A lysine projects from one strand of our target, a DUF1573 domain-containing protein from Flavobacteriaceae, at a site that also offers hydrophobic side chains and loops bearing an arginine and an aspartate. The binder is a nanobody. Every structure and binding outcome here is a computed prediction, with nothing measured in an assay.

Target: MKLKYILVSSLLLAFVFSMAQDKGSLVFDNTVCNYGTLKYGEYAECEFNFTNNGKSDLLINSVKSNSRSLTFKLTDSLILKNQKGKLIVIYDTNDEGPIRKTITIFSDGEPSVYTLSLKGRVLPKP

Starting nanobody: QVQLQESGGGLVQAGGSLRLSCAASGRGFRIFGMGWYRQAPGKERELVATITDDGRTNYADSVRGRFTIARDNAKNTVYLQMNSLNPEDTAVYYCNAAALDLLESEIDRYWGQGTQVTVSS

Numbering runs sequentially along each chain rather than by an antibody scheme. Replacements are always in the binder, and the partners they contact are the target's. Each round is compared with the parent, the best design so far.

We begin with R30E+F32Y+E106L. In CDR1, R30 has no stable partner and F32 rests on K73, while E106 in CDR3 lies against that lysine, K64, and forms a salt bridge with it. The predicted outcome is a large loss of affinity. No reliable pose emerges, and the parent stays. Leucine cannot pair with a charge, which is a plausible cause, though the CDR1 changes may contribute.

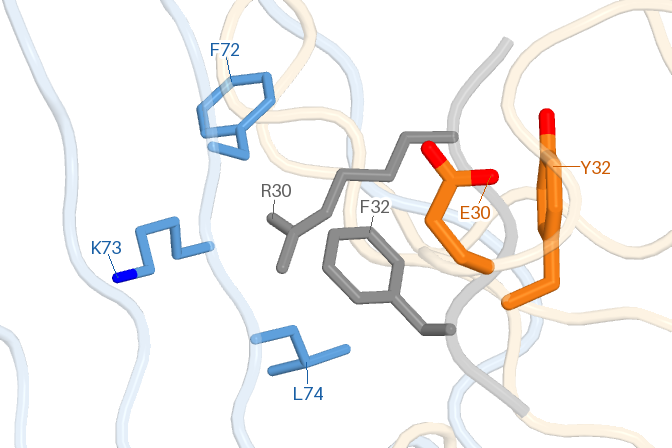
F32Y and R30E laid onto the parent's pose near target F72, K73 and L74, with old side chains gray, new ones orange and target residues blue. In every panel, a dashed line is a polar contact in that particular model; the text counts only contacts that most of the models share.

In G33D+A98F+L102D, neither G33 in CDR1 nor L102 in CDR3 has a stable partner, and A98 in CDR3 only grazes S77. Should these be made, predicted recognition improves greatly, and this becomes the parent. D33 hydrogen-bonds to S77, F98 covers I60, N61, S62, L74 and S77, and D102 stays free. Elsewhere, binder L47 meets L78 and L103 gains a backbone hydrogen bond to R68, while L100 leaves F72. Filling space and adding a polar partner probably help, but the credit is shared.

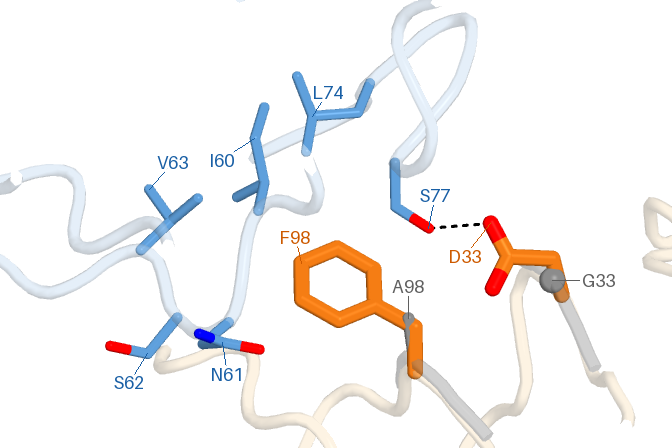
A98F and G33D with target I60, N61, S62, V63, L74 and S77.

R109L changes a CDR3 arginine that lies over L59 and N61, pairs backbone to backbone with N61, and hydrogen-bonds to S77 and the I60 backbone. If we introduce it, we expect much looser binding. The binder has no convincing placement. Leucine keeps some hydrophobic surface, so arginine's reach and hydrogen-bonding tip are likely what is missed.

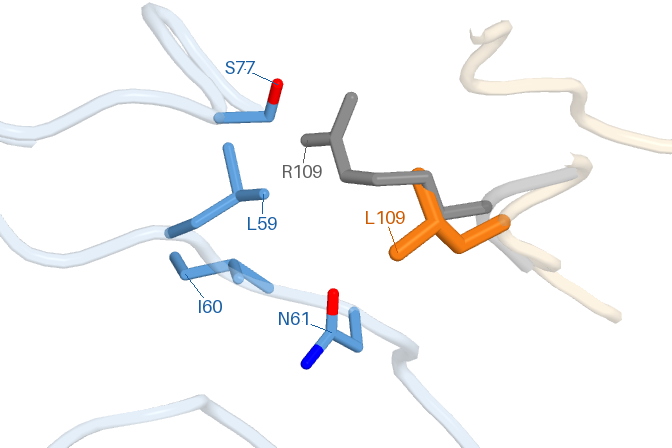
R109L laid onto the parent's pose beside target L59, I60, N61 and S77.

D33F+F98V replaces the aspartate bonded to S77 and the ring covering I60, N61, S62, L74 and S77. The modelled outcome is a loss of binding, so the parent stands. The binder adopts a different pose, with F33 against D76 and L78, and V98 against L59. These new contacts apparently do not repay those given up.

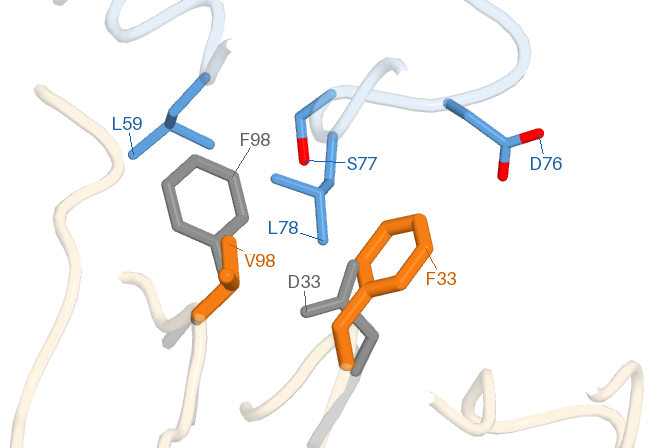
F98V and D33F with target L59, D76, S77 and L78, the old binder laid onto the new pose.

D33E+F98M+I107T alters those same positions and CDR3's I107, which sits against V63 and F72 and shares a backbone hydrogen bond with V63. The predicted effect on binding, judged against the parent, is a large reduction. E33 still bonds to S77 but comes close to the like charge of D76. M98 retains I60, N61 and S77, and T107 keeps only the backbone bond. Binder S105 settles against L70, while N58 leaves L80. Repulsion and lost hydrophobic contact could both contribute.

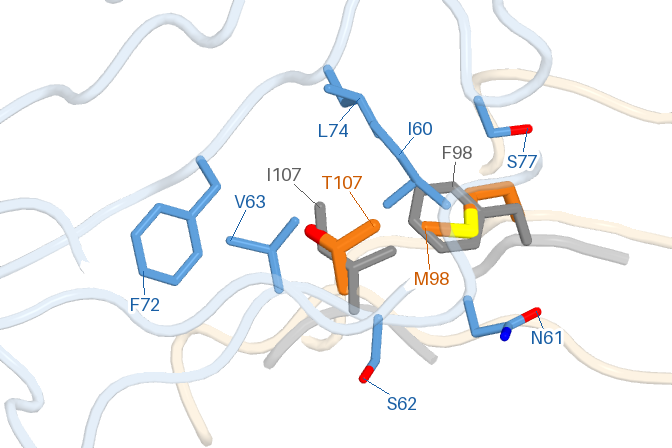
F98M and I107T with target I60, N61, S62, V63, F72, L74 and S77.

R56N+R109F removes the CDR2 arginine that salt-bridges D76 and bonds to the T75 backbone, along with R109 and its hold on L59, I60, N61 and S77. The prediction is a steep loss of affinity, with no dependable pose. Asparagine is short and neutral, and phenylalanine has no side-chain donor, so neither seems able to stand in for arginine.

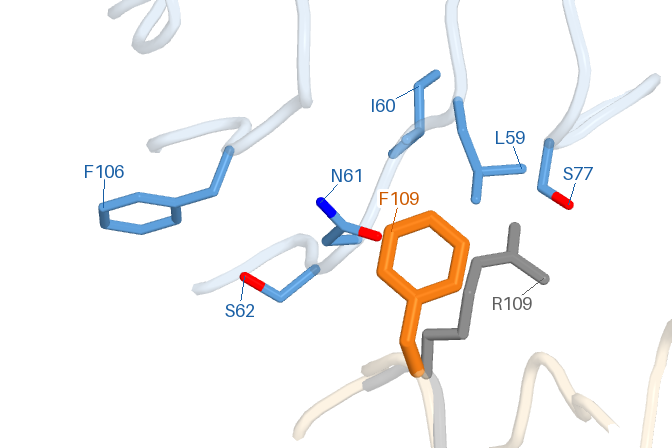
R109F laid onto the parent's pose near target L59, I60, N61, S62, S77 and F106.

E106R+I107L+R109A changes the residues engaging K64, the V63 and F72 surface, and the region around N61, respectively. Should it be made, modelled recognition deteriorates sharply. No pose is trustworthy. A positive charge facing K64 and the loss of R109's side chain are both suspects, leaving leucine at 107 unjudged.

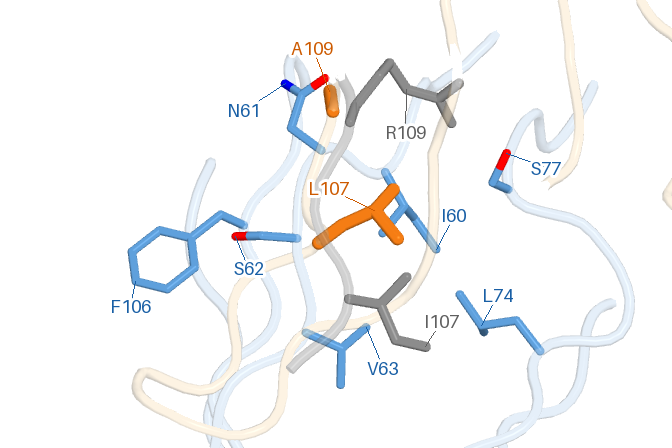
R109A and I107L laid onto the parent's pose near target I60, N61, S62, V63, L74, S77 and F106.

E106D shortens the side chain that lies along K64 and pairs with its charge. If we introduce it, predicted binding is far looser. The complex is no longer placed with confidence. Since the charge is preserved, glutamate's extra methylene probably matters, both for reaching the amine and for resting against the lysine's stem.

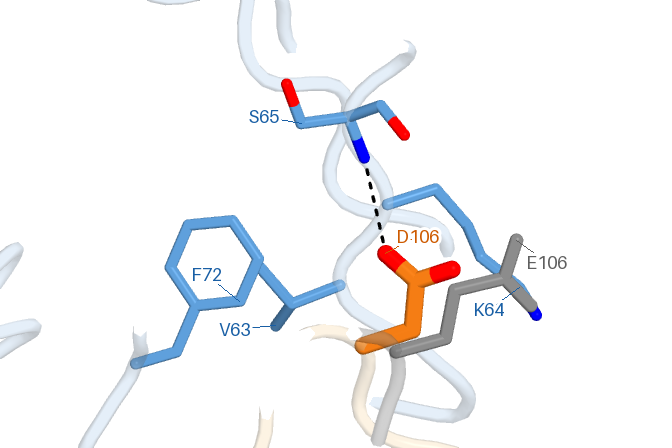
E106D with target V63, K64, S65 and F72.

In S105T+I107F, the CDR3 serine only brushes R68, L70 and F72, while I107 contacts V63 and F72 and bonds to the V63 backbone. The computed outcome is a large loss of binding, without a settled pose. Both replacements add bulk, so crowding is a reasonable guess, though we cannot say at which position.

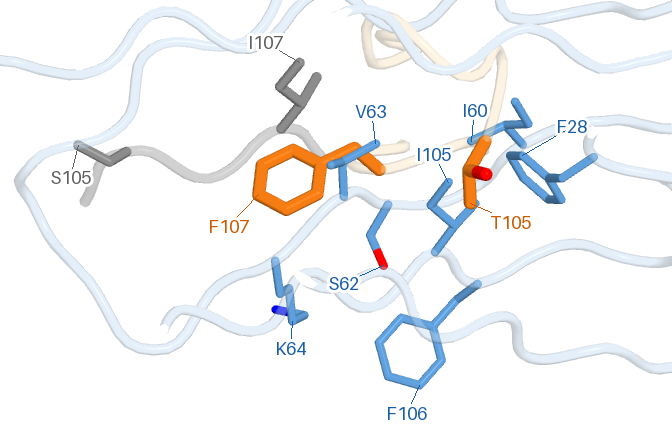
I107F and S105T laid onto the parent's pose near target I60, S62, V63, K64 and F106.

F98L+D108N+R109N changes the ring lying across I60, N61, S62, L74 and S77, the CDR3 aspartate salt-bridged to K64, and the arginine spanning L59 to N61 and S77. Against the parent, the predicted effect is a large reduction in binding. L98 rests on S77, N108 makes a neutral hydrogen bond to K64, and N109 keeps I60 and N61 but loses L59 and S77. Binder F32 and D33 now lean on K73 and S77, respectively, and L103 loses its bond to R68. The weakened polar contacts may be responsible, but no replacement is isolated.

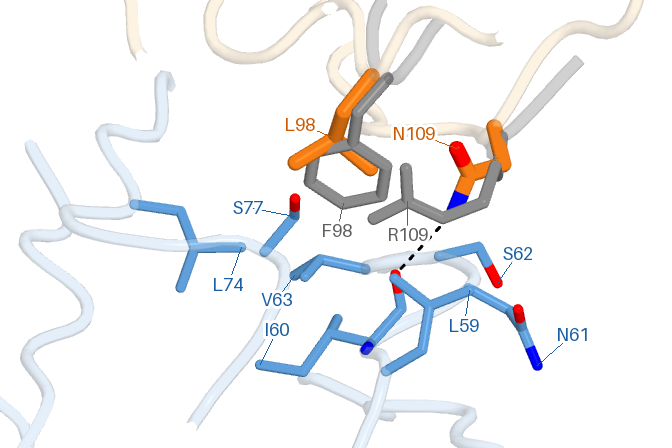
F98L and R109N with target L59, I60, N61, S62, V63, L74 and S77.

D108W+R109A again changes the aspartate paired with K64 and the arginine bonded to I60, N61 and S77. We get a predicted loss of affinity, a large one, and no credible pose. Tryptophan offers no negative charge and alanine no reach, which probably leaves this end of CDR3 poorly anchored.

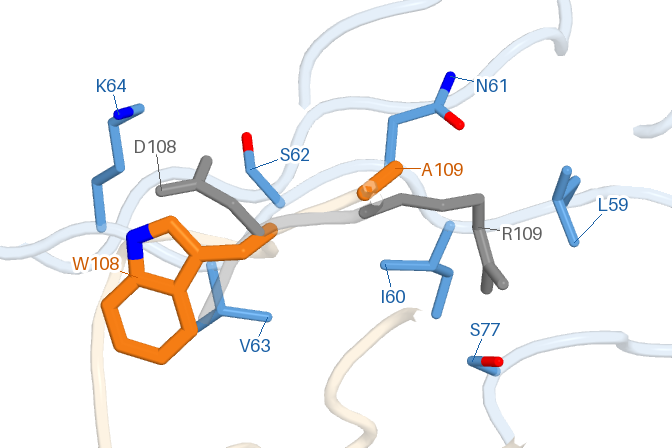
R109A and D108W laid onto the parent's pose beside target L59 through K64 and S77.

R56N+E106R+R109A replaces the partners of D76, of K64, and of the region around N61. Should these be made, recognition is expected to deteriorate severely. The binder finds no reliable position, plausibly because separate polar anchors disappear together and R106 would repel K64.

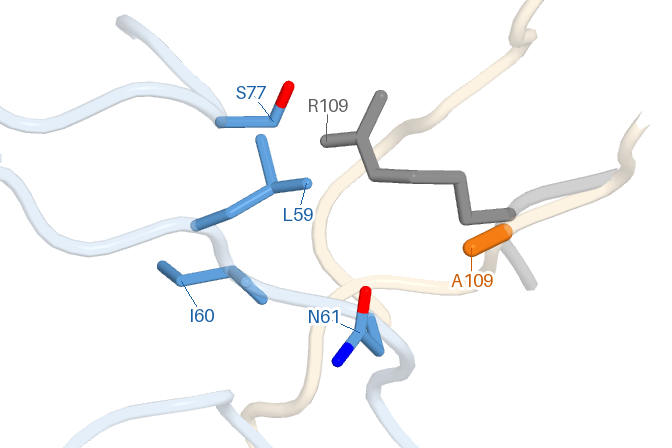
R109A laid onto the parent's pose with target L59, I60, N61 and S77.

F32H+T52N concerns light contacts: in this parent F32 just reaches F72, and T52 in CDR2 just reaches D76. If we introduce the pair, the model gives much tighter binding, and we have a new parent. H32 bonds to the L74 backbone and rests on D76, while N52 hydrogen-bonds to D76. Binder N58 meets L78, E104 pairs backbones with F72, and I107 gains a backbone bond to S62, although L103 loses its bond to R68. Hydrogen-bond donors seem to suit this polar stretch, though we cannot apportion the gain.

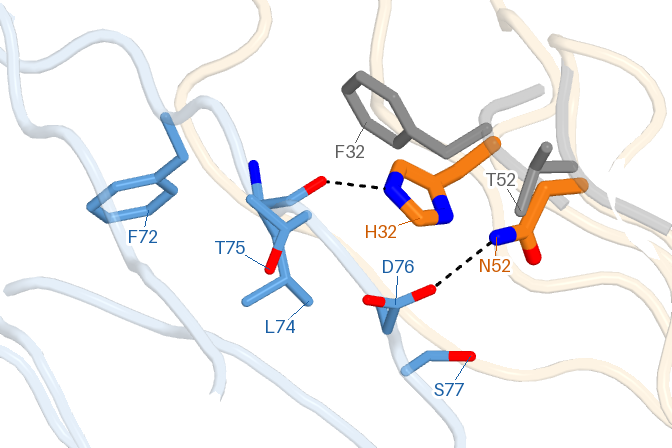
F32H and T52N with target F72, L74, T75, D76 and S77.

S105P+R109F replaces a serine now hydrogen-bonded to R68 and the arginine holding L59, I60, N61 and S77. The predicted outcome is a major loss of binding, with the pose unresolved. Proline lacks both the hydroxyl and the backbone NH, but losing the arginine could suffice.

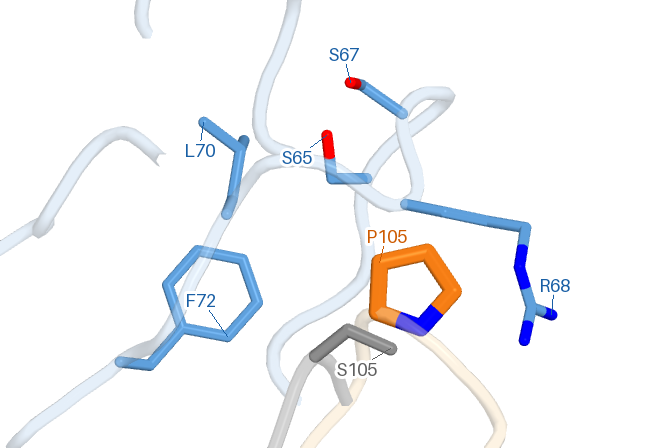
S105P with target S65, S67, R68, L70 and F72.

F98L, now alone, replaces a ring resting on I60, N61, L74 and S77. Its predicted effect, judged against the parent, is an improvement in binding, and it is carried forward. L98 only skims those residues, and binder I107 and D108 lose hydrogen bonds to S62, so the contacts do not explain the gain. The result suggests that the earlier loss with F98L came from D108N+R109N, although the parent was different then.

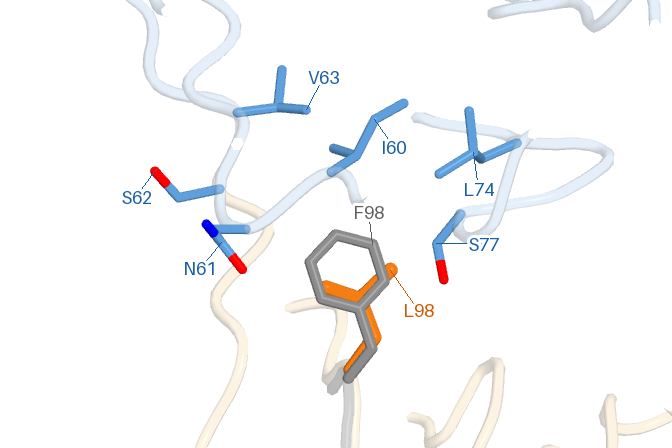
F98L with target I60, N61, S62, V63, L74 and S77.

R109F alone tests the arginine that still lies on L59 and N61 and bonds to I60, N61 and S77. The prediction is a large loss of affinity. No dependable pose remains. As with leucine, hydrophobic bulk apparently cannot replace the guanidinium's hydrogen bonds, and this change could account for the earlier combinations containing it.

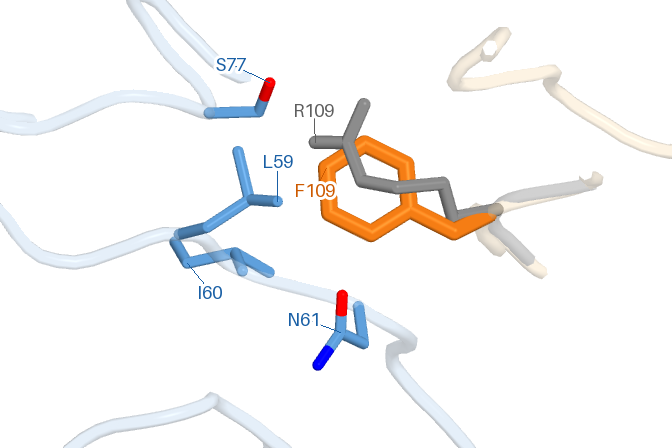
R109F laid onto the parent's pose beside target L59, I60, N61 and S77.

In R56K+L103F+S105D, R56 binds D76 and the T75 backbone, and L103 in CDR3 grazes R68. S105 nestles against R68 and L70, bonding to their backbones and, through its own backbone, to S65. Should these be made, predicted recognition deteriorates, and the parent is kept. K56 preserves the salt bridge but loses T75, F103 still only grazes R68, and D105 merely rests on R68. The missing hydrogen bonds are the likely cost.

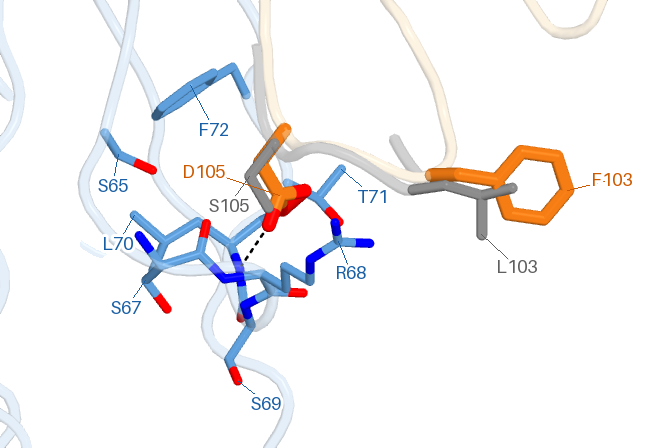
S105D and L103F with target S65 and R68 through F72.

The best design therefore carries F32H+G33D+T52N+A98L+L102D. It is predicted to bind far better than the start, with a confidently modelled interface.

Final nanobody: QVQLQESGGGLVQAGGSLRLSCAASGRGFRIHDMGWYRQAPGKERELVATINDDGRTNYADSVRGRFTIARDNAKNTVYLQMNSLNPEDTAVYYCNALALDDLESEIDRYWGQGTQVTVSS

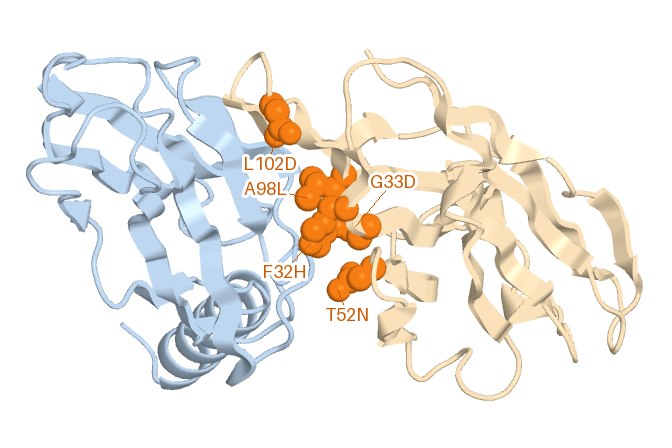
The whole final complex, with the target pale blue, the binder pale orange and side chains that differ from the start as orange spheres.

The predictions favor a CDR3 that runs along the target's N61 to S65 strand, making backbone hydrogen bonds from positions 107 and 109. The clearest preferences are arginine at binder 109, reaching I60 and S77, and glutamate at 106, long enough to lie along K64. Less directly, they favor aspartate at 108 for the same lysine, isoleucine at 107 against V63 and F72, and a small serine at 105 tucked against R68 and L70. Binder E104 keeps its untested salt bridge to R68. At 98, leucine is preferred to phenylalanine despite lighter contact.

Around the target's L74 to S77, the predictions favor polar partners: binder H32, D33, N52 and R56, with framework Y37 and L47 adding hydrophobic contact at L59 and L78. They argue against a hydrophobic residue at 109 or a shorter acid at 106. More tentatively, since these came only in combinations, they disfavor neutral or positive residues facing K64, extra bulk at 105 and 107, and an acid long enough to approach D76 from position 33.